Mutations in an antibody Fv directed at KhpA

The target is the bacterial RNA-binding protein KhpA.

Target sequence: MEQLITTIAKAIVDHPDEVKVNREEKKGEIVYTLSVHQDDIGKVIGKQGRIAKAIRTVVYAAASGKSMRVTLKIND

Starting antibody Fv: VH: EVKLEESGGGLVQPGGSMKLSCAASGFTFLSNDIDWVRQSPEKGLEWVAEIEKTKKGIAIHYAESVKGRFTVSRDDSKSSVYLQMNSLRAEDTGIYYCSGTVFLYWGQGTLVTVSA VL: QVVLTQSPGIMSASPGEKVTITCSASSSVDNMYWFQQKPGTSPKLWIYSTSLYASGVPARFRGSGSGTSYSLTISRMEAEDAATYYCQQQEQLPRTFGGGTKLEIK

Backbone model:
């Protein structure tokens, strides 16, 4: 999962070496936090929302059918 | 430490003009979008205008309600965006925010009151 | 122009109560954004792109929806959740906000 999020983000940003994904597991929940260079935050969020939607779609589809809630956050 | 600060608001008569400023610090100004958003009790939040820097240059867009009356400009040397407001109307009254990086960062707002 | 209609305009909820705020779009959009605003402060981007959460957003908040129907849900209301919530679409020009939902604690 981390590697998948990282791969999508690195393909889009200007500073791929600054892309980090943190995984945190709590009671019944897995939280993935995507971090990017400050100048790349707008590319990930984007008014068209295409990149954020792509990441969300893949992550939540891969988590489908699991007993744990998966949450994706952006480190802003 | 991204900071946006609006200034230039105040009281103005209908038909008057006013220029708002948005000063930005703590991020790469040249690579970020700036949007003007206003807020009133009657209408809530209302998008007013945007200035975007794209690979193809600068794109500027306006809400229909302000088109022809408001002009957005930028001064990269001062890390500032401006909103020139002409032919002001009572319905233009509100708190004006500048917002950056796809509405992630917001200034504190500046109050514009259009009243006789 | 995409018109966003929020419902309800104002509501009260007791601590622990489930809260659902809806946002209907006049035409289909791919994503919805949500802002939280407390009195005397600027709006705060709360939920990106339907269901991606900003830093510090509690796990009790959920965003969902597609097409013309979106929602923000609080599984168990807390006093700090009292605020006005705005939905927004950024996909089409002009960018548009919903009318807001003022959420009060009982």
């Amino acid at each position: 999962m981390e590697q998948l999020i990282t791969t999508i983000a690195k393909a889009i940003v200007d500073h791929p070496d600054e892309v980090k994904v943190n995984r945190e597991e709590k009671k019944g929940e897995i939280v993935y936090t995507l971090s990017v260079h400050q100048d790349d935050i707008g590319k990930v969020i984007g008014k068209q929302g295409r990149i954020a939607k792509a990441i969300r779609t893949v992550v939540y589809a891969a988590a489908s059918g699991k007993s744990m809630r998966v949450t994706l956050k952006i480190n802003d | 430490e991204v900071k946006l600060e609006e200034s230039g608001g105040g009281l103005v008569q209908p038909g008057g003009s006013m220029k708002l400023s948005c000063a930005a610090s703590g991020f790469t100004f040249l690579s970020n979008d700036i949007d003007w958003v206003r807020q009133s009790p009657e209408k809530g939040l209302e998008w007013v205008a945007e200035i975007e820097k794209t690979k193809k240059g600068i794109a500027i867009h306006y809400a229909e309600s302000v088109k022809g009356r408001f002009t957005v400009s930028r001064d990269d040397s001062k890390s500032s965006v401006y909103l020139q407001m002409n032919s002001l109307r009572a319905e233009d009254t509100g708190i004006y925010y500048c917002s950056g990086t796809v509405f992630l960062y917001w200034g504190q707002g500046t109050l514009v009151t259009v009243s006789a | 122009q995409v018109v966003l209609t929020q419902s309800p305009g104002i509501m009260s909820a007791s601590p622990g109560e489930k809260v659902t705020i809806t946002c209907s779009a006049s035409s289909s959009v791919d994503n919805m954004y949500w802002f939280q605003q407390k009195p005397g402060t600027s709006p705060k981007l709360w939920i990106y792109s339907t269901s991606l959460y900003a830093s510090g957003v509690p796990a009790r908040f959920r965003g969902s929806g597609s097409g013309t129907s979106y929602s923000l849900t609080i599984s168990r209301m807390e006093a700090e959740d009292a605020a006005t919530y705005y939905c927004q679409q950024q996909e089409q020009l002009p960018r548009t906000f919903g009318g807001g939902t003022k959420l009060e604690i009982k």

All structures and effects described here are computed, not measured by experiment.

The first mutation, L:Tyr48→Phe, is expected to strengthen the complex. (H: and L: mark the antibody's heavy and light chains, each numbered sequentially; residues without a prefix belong to KhpA.) The framework tyrosine lies against Ile45, Ile74 and Asp76 and hydrogen-bonds to Asp76. Phenylalanine settles among Ile45, Ala52 and Leu72, which suggests that removing the hydroxyl lets the ring occupy a more hydrophobic site. Nearby, H:Leu104 moves onto Ile45 and Ile74. This mutant becomes the reference, the design on which further mutations are made and judged.

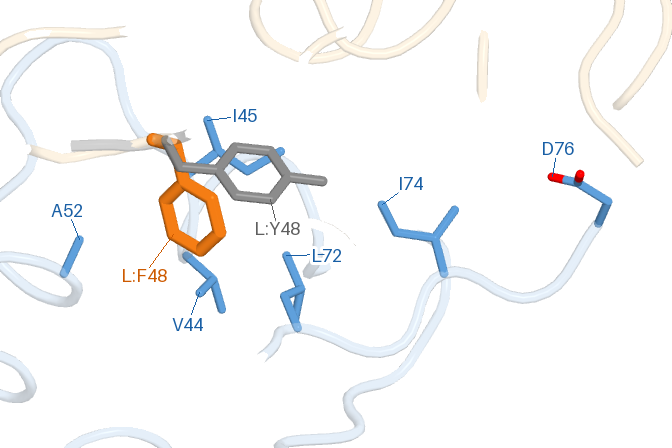
L:Tyr48→Phe near Ile45, Ala52, Leu72, Ile74 and Asp76, with the old side chain gray, the new one orange and target residues blue. The close-ups each come from a single predicted structure, whose polar contacts are dashed; the text counts only contacts that most of the models share.

Carrying H:Leu104→Ala + L:Tyr53→Arg, the antibody is predicted to attach far less firmly. In the reference, H:Leu104 covers Ile45 and Ile74, while L:Tyr53 in CDR-L2 rests against Arg69 and pairs its backbone with Val70 and Leu72 of a target strand. The mutant cannot be placed reliably on KhpA, so its contacts are unknown. Repulsion between the new arginine and Arg69 is plausible, but the two mutations are not separated. Neither is kept.

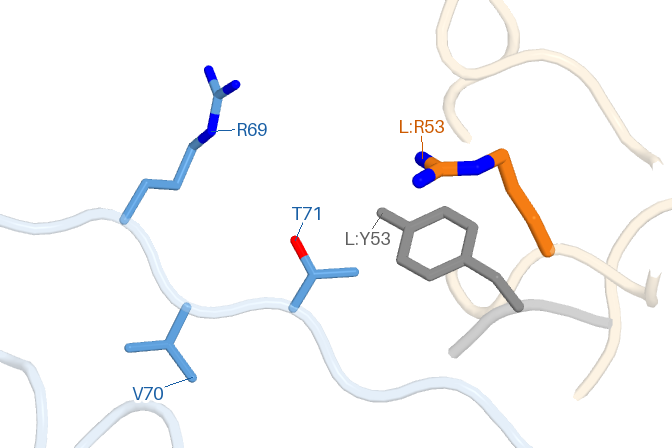
L:Tyr53→Arg with target residues Arg69, Val70 and Thr71.

Following L:Tyr53→Trp, the modelled complex is much less stable. Tryptophan still touches Arg69, but the backbone hydrogen bonds to Val70 and Leu72 disappear, as do those from L:Ser49 and L:Asp30 to Arg56. The larger ring probably holds the loop away from the strand. Tyrosine stays.

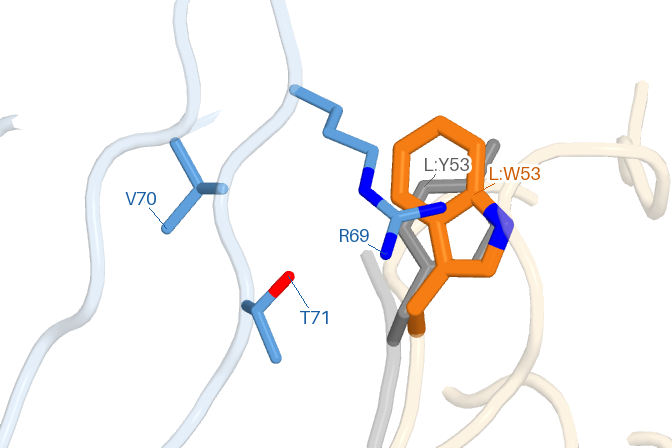
L:Tyr53→Trp with target residues Arg69, Val70 and Thr71.

The L:Tyr53→Leu substitution greatly reduces predicted affinity. Leucine contacts Thr71 and Lys73 in place of Arg69, and its backbone pairs with Leu72 and Ile74, the register seen in the starting design. CDR-H3 meanwhile loses contacts with Gly42, Lys47 and Ile74. Strand pairing alone thus seems insufficient, as its register may affect how the other loops sit. The reference is unchanged.

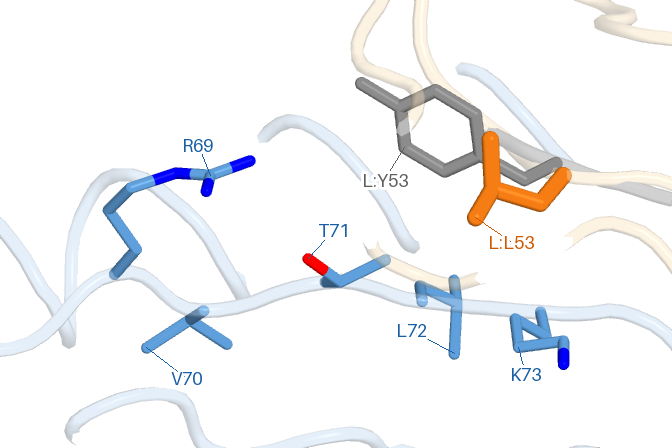
L:Tyr53→Leu beside the target segment from Arg69 to Lys73.

L:Tyr33→Arg + L:Phe48→Leu is expected to leave the strength of the complex about the same. Arginine gives up the tyrosine's hydrogen bond to the Gly46 backbone and only grazes the target. Leucine retains Ile45 and Leu72 but misses Ala52, while L:Asp30 gains contact with Lys53. An aliphatic side chain may therefore serve at position L:48, although the two mutations could offset each other. The pair is not adopted.

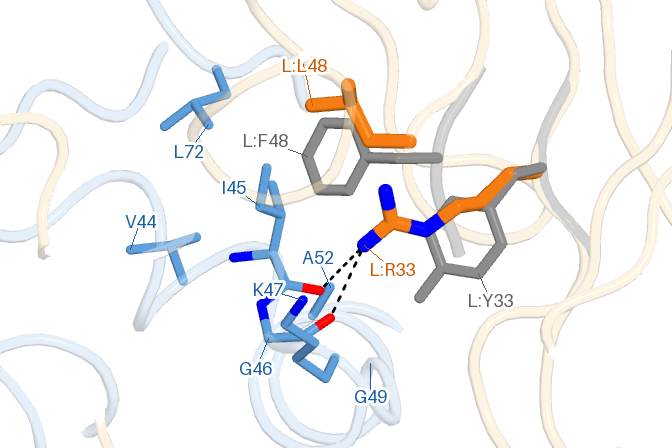
L:Tyr33→Arg + L:Phe48→Leu with target residues Ile45, Gly46, Ala52 and Leu72.

With L:Leu52→His, the antibody is predicted to hold KhpA less firmly. Leucine sits against Ala52 and Val70, where a target helix meets the strand. Histidine keeps Val70 but shifts toward Ile55 and Arg56, and the hydrogen bonds from L:Ser49 to Arg56 and from L:Ser55 to Ile74 are lost. A flat, polar ring probably suits this nonpolar site poorly, and leucine remains.

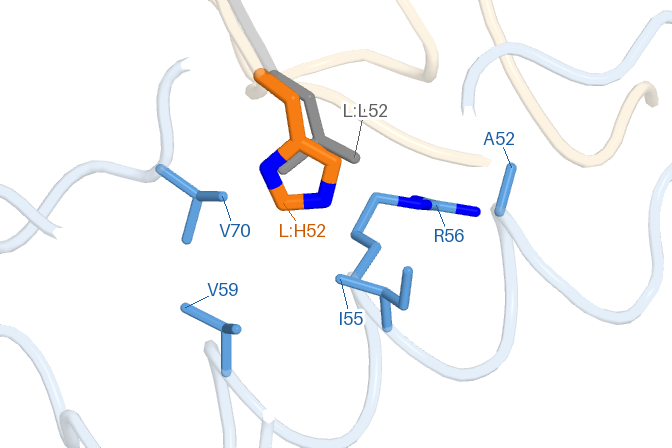
L:Leu52→His with target residues Ala52, Ile55, Arg56 and Val70.

After H:Ser31→Leu + L:Tyr53→Arg, the computed complex is far less stable. The serine makes only glancing contact with Asp39, whereas the tyrosine takes part in the strand pairing. No dependable binding geometry emerges for the mutant, which is discarded. Both mutants containing L:Arg53 behave this way, implicating the arginine, though it is not tested alone.

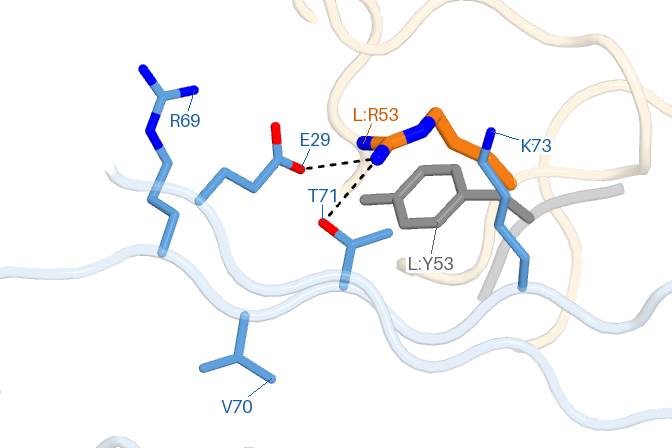
L:Tyr53→Arg with target residues Glu29, Arg69, Val70, Thr71 and Lys73.

The double substitution H:Val102→Ala + H:Leu104→Ala enhances predicted affinity. H:Ala102 keeps the valine's contacts with Ile45 and Gly46 but releases Gly42 and Lys47, and H:Ala104 scarcely reaches the leucine's partners, Ile45 and Ile74. New contacts arise elsewhere: H:Val2 and H:Tyr105 reach Asn75, and L:Leu52 meets Ile55. A slimmer CDR-H3 may let the surrounding surfaces close together, although neither alanine can be credited separately. This mutant becomes the reference.

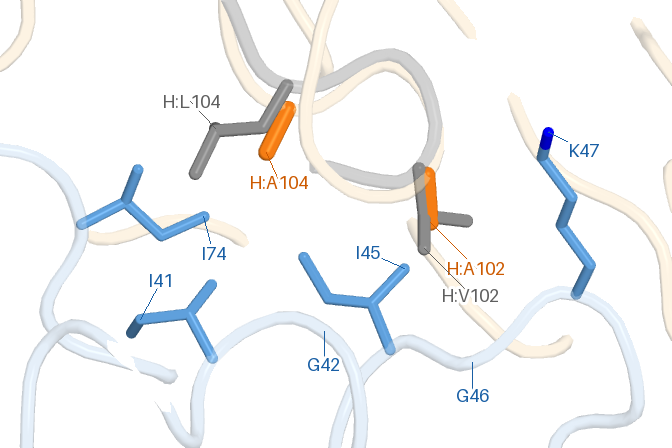
H:Val102→Ala + H:Leu104→Ala with target residues Gly42, Ile45, Gly46, Lys47 and Ile74.

L:Arg95→Phe is expected to weaken the complex. The CDR-L3 arginine lies close to the like charge of Lys47, and phenylalanine replaces this apparent repulsion with packing against the lysine. That local change does not explain the result; the loss of the L:Asp30 hydrogen bond to Arg56 and the L:Ser49 contact with Ala52 may contribute. Arginine is retained.

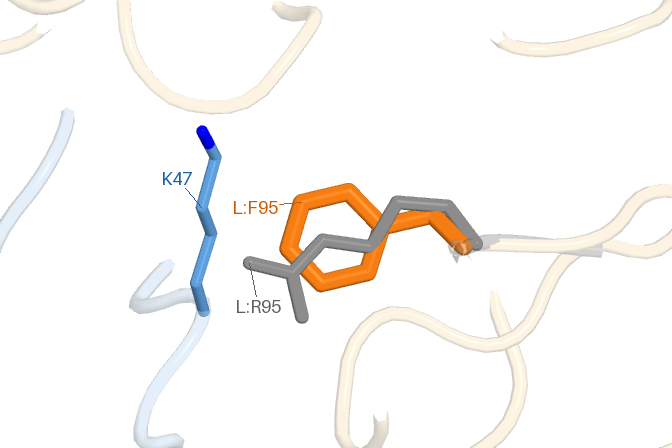
L:Arg95→Phe with target residue Lys47.

Carrying H:Asp33→Glu + H:Tyr105→Phe, the antibody is predicted to attach less firmly. Glutamate preserves the aspartate's salt bridge to Lys47. Phenylalanine stays on Ile74 but trades Asn75 for Ile41, and L:Ser49 loses its hydrogen bond to Arg56. Either the longer acid or the missing hydroxyl could be responsible, and both mutations are dropped.

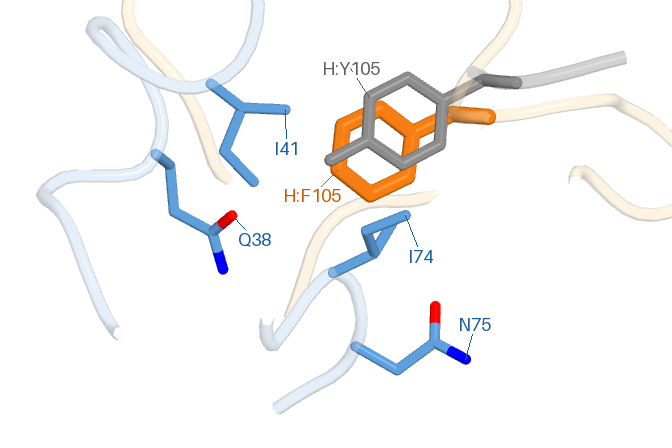
H:Tyr105→Phe with target residues Gln38, Ile41, Ile74 and Asn75.

Following H:Asp33→Trp + L:Phe48→Tyr, the modelled complex is much less stable. Tryptophan spreads over Gly42, Gly46 and Lys47 but cannot replace the salt bridge. The restored tyrosine leaves the patch of Val44, Ile45, Ala52 and Leu72 for Ile74. This agrees with the earlier preference for phenylalanine, though the lost charge pair may matter as well. The reference stands.

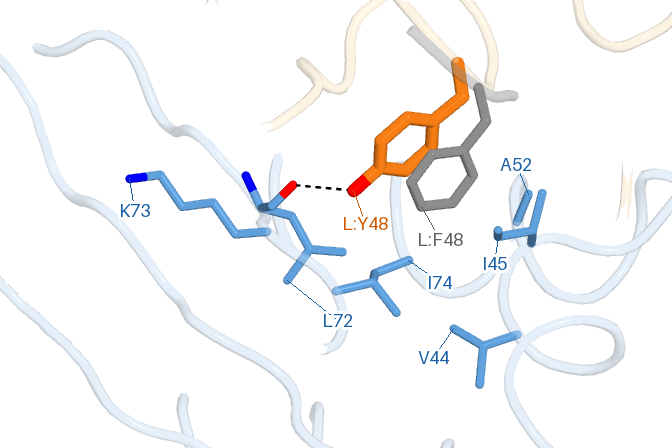
L:Phe48→Tyr with target residues Val44, Ile45, Ala52, Leu72 and Ile74.

The L:Asn31→Glu substitution reduces computed affinity. The CDR-L1 asparagine hydrogen-bonds to Arg56, whereas glutamate merely brushes Lys53 and Arg56 and forms no salt bridge. A complementary charge apparently offers little without suitable geometry. Asparagine is kept.

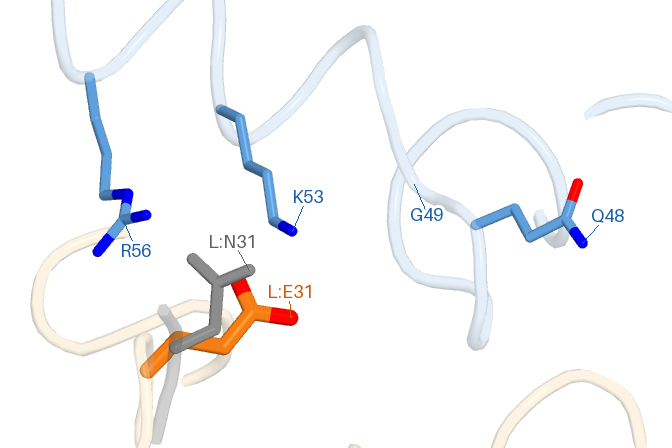
L:Asn31→Glu with target residues Gln48, Gly49, Lys53 and Arg56.

L:Asp30→Arg is expected to weaken the complex. Aspartate forms a salt bridge with Lys53 and uses its backbone to hydrogen-bond to Arg56. Arginine finds no lasting partner, and L:Ser49 and L:Thr50 also lose hold of Arg56. This basic face of the helix probably repels the added positive charge. The mutation is set aside.

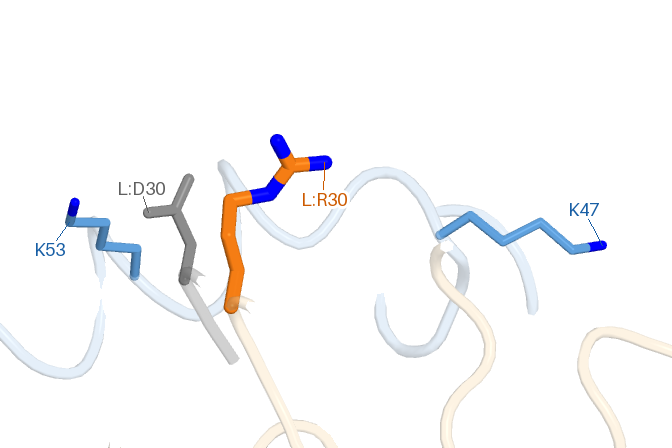
L:Asp30→Arg with target residues Lys47 and Lys53.

With L:Asn31→Tyr + L:Gln90→Tyr, the antibody is predicted to bind less firmly. L:Tyr31 exchanges the hydrogen bond to Arg56 for one to the Gly49 backbone and lies along Lys53 and Arg56. L:Tyr90 adds Gly46 to the glutamine's contact with Lys47. However, Lys47 loses its salt bridges to H:Asp35 and H:Glu50, gaining H:Glu52 instead, and the bridge between L:Asp30 and Lys53 breaks. The extra packing seems not to repay the disturbed charge pairs, and the mutant is not carried forward.

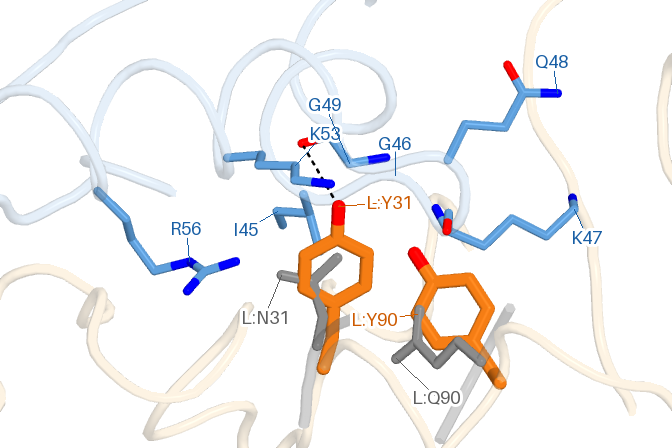
L:Asn31→Tyr + L:Gln90→Tyr with target residues Gly46, Lys47, Gly49, Lys53 and Arg56.

Following L:Ser51→Ile + L:Ala54→Ile, the modelled complex is more stable. The original small CDR-L2 residues hardly reach KhpA. L:Ile51 now lies against Arg56, Val59 and Tyr60 on the helix, and L:Ile54 against Ile74. H:Tyr105 gains a hydrogen bond to the Ile74 backbone, although the heavy-chain contacts with Asn75 lapse. Greater burial of nonpolar surface is a likely explanation, with each isoleucine's share unresolved. Both are kept.

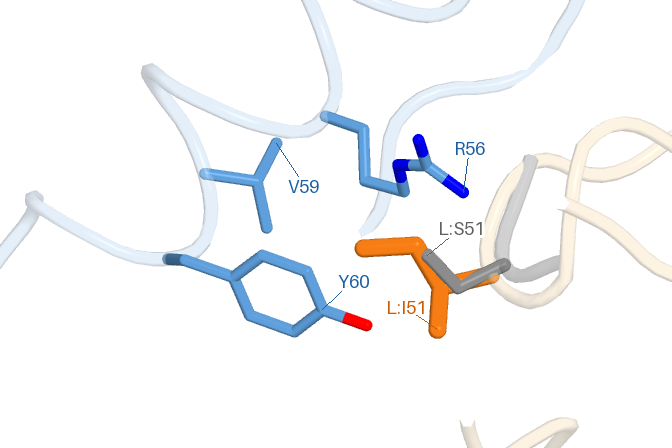
L:Ser51→Ile with target residues Arg56, Val59 and Tyr60.

The best design overall carries L:Tyr48→Phe + H:Val102→Ala + H:Leu104→Ala + L:Ser51→Ile + L:Ala54→Ile. Its interface is modelled with confidence, and it is predicted to bind far better than the starting antibody.

Final sequence: VH: EVKLEESGGGLVQPGGSMKLSCAASGFTFLSNDIDWVRQSPEKGLEWVAEIEKTKKGIAIHYAESVKGRFTVSRDDSKSSVYLQMNSLRAEDTGIYYCSGTAFAYWGQGTLVTVSA VL: QVVLTQSPGIMSASPGEKVTITCSASSSVDNMYWFQQKPGTSPKLWIFSTILYISGVPARFRGSGSGTSYSLTISRMEAEDAATYYCQQQEQLPRTFGGGTKLEIK

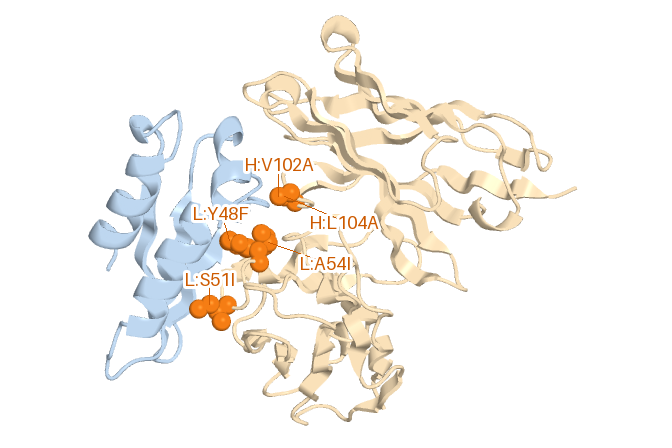
The whole final complex, with KhpA pale blue, the antibody pale orange and side chains that differ from the start shown as orange spheres.

Against KhpA, the predictions favor a hydrophobic light-chain surface around a backbone pairing with the target strand. L:Phe48 covers Val44, Ile45, Ala52 and Leu72, L:Leu52 fits between helix and strand, and L:Ile51 and L:Ile54 together extend the contact to Val59, Tyr60 and Ile74. Tyrosine is preferred at L:53, where the backbone pairs with Val70 and Leu72. In CDR-H3, small side chains at H:102 and H:104 are favored as a pair.

The target's basic residues are best met by well-placed acidic and polar groups: H:Asp33, H:Asp35 and H:Glu50 around Lys47, and L:Asp30 and L:Asn31 toward Lys53 and Arg56. The predictions argue against replacing L:Tyr53, adding polarity at L:48 or L:52, placing a positive charge at L:30, or gaining aromatic contact at the expense of salt bridges. Even an apparent charge mismatch, as at L:Arg95, can be better left in place.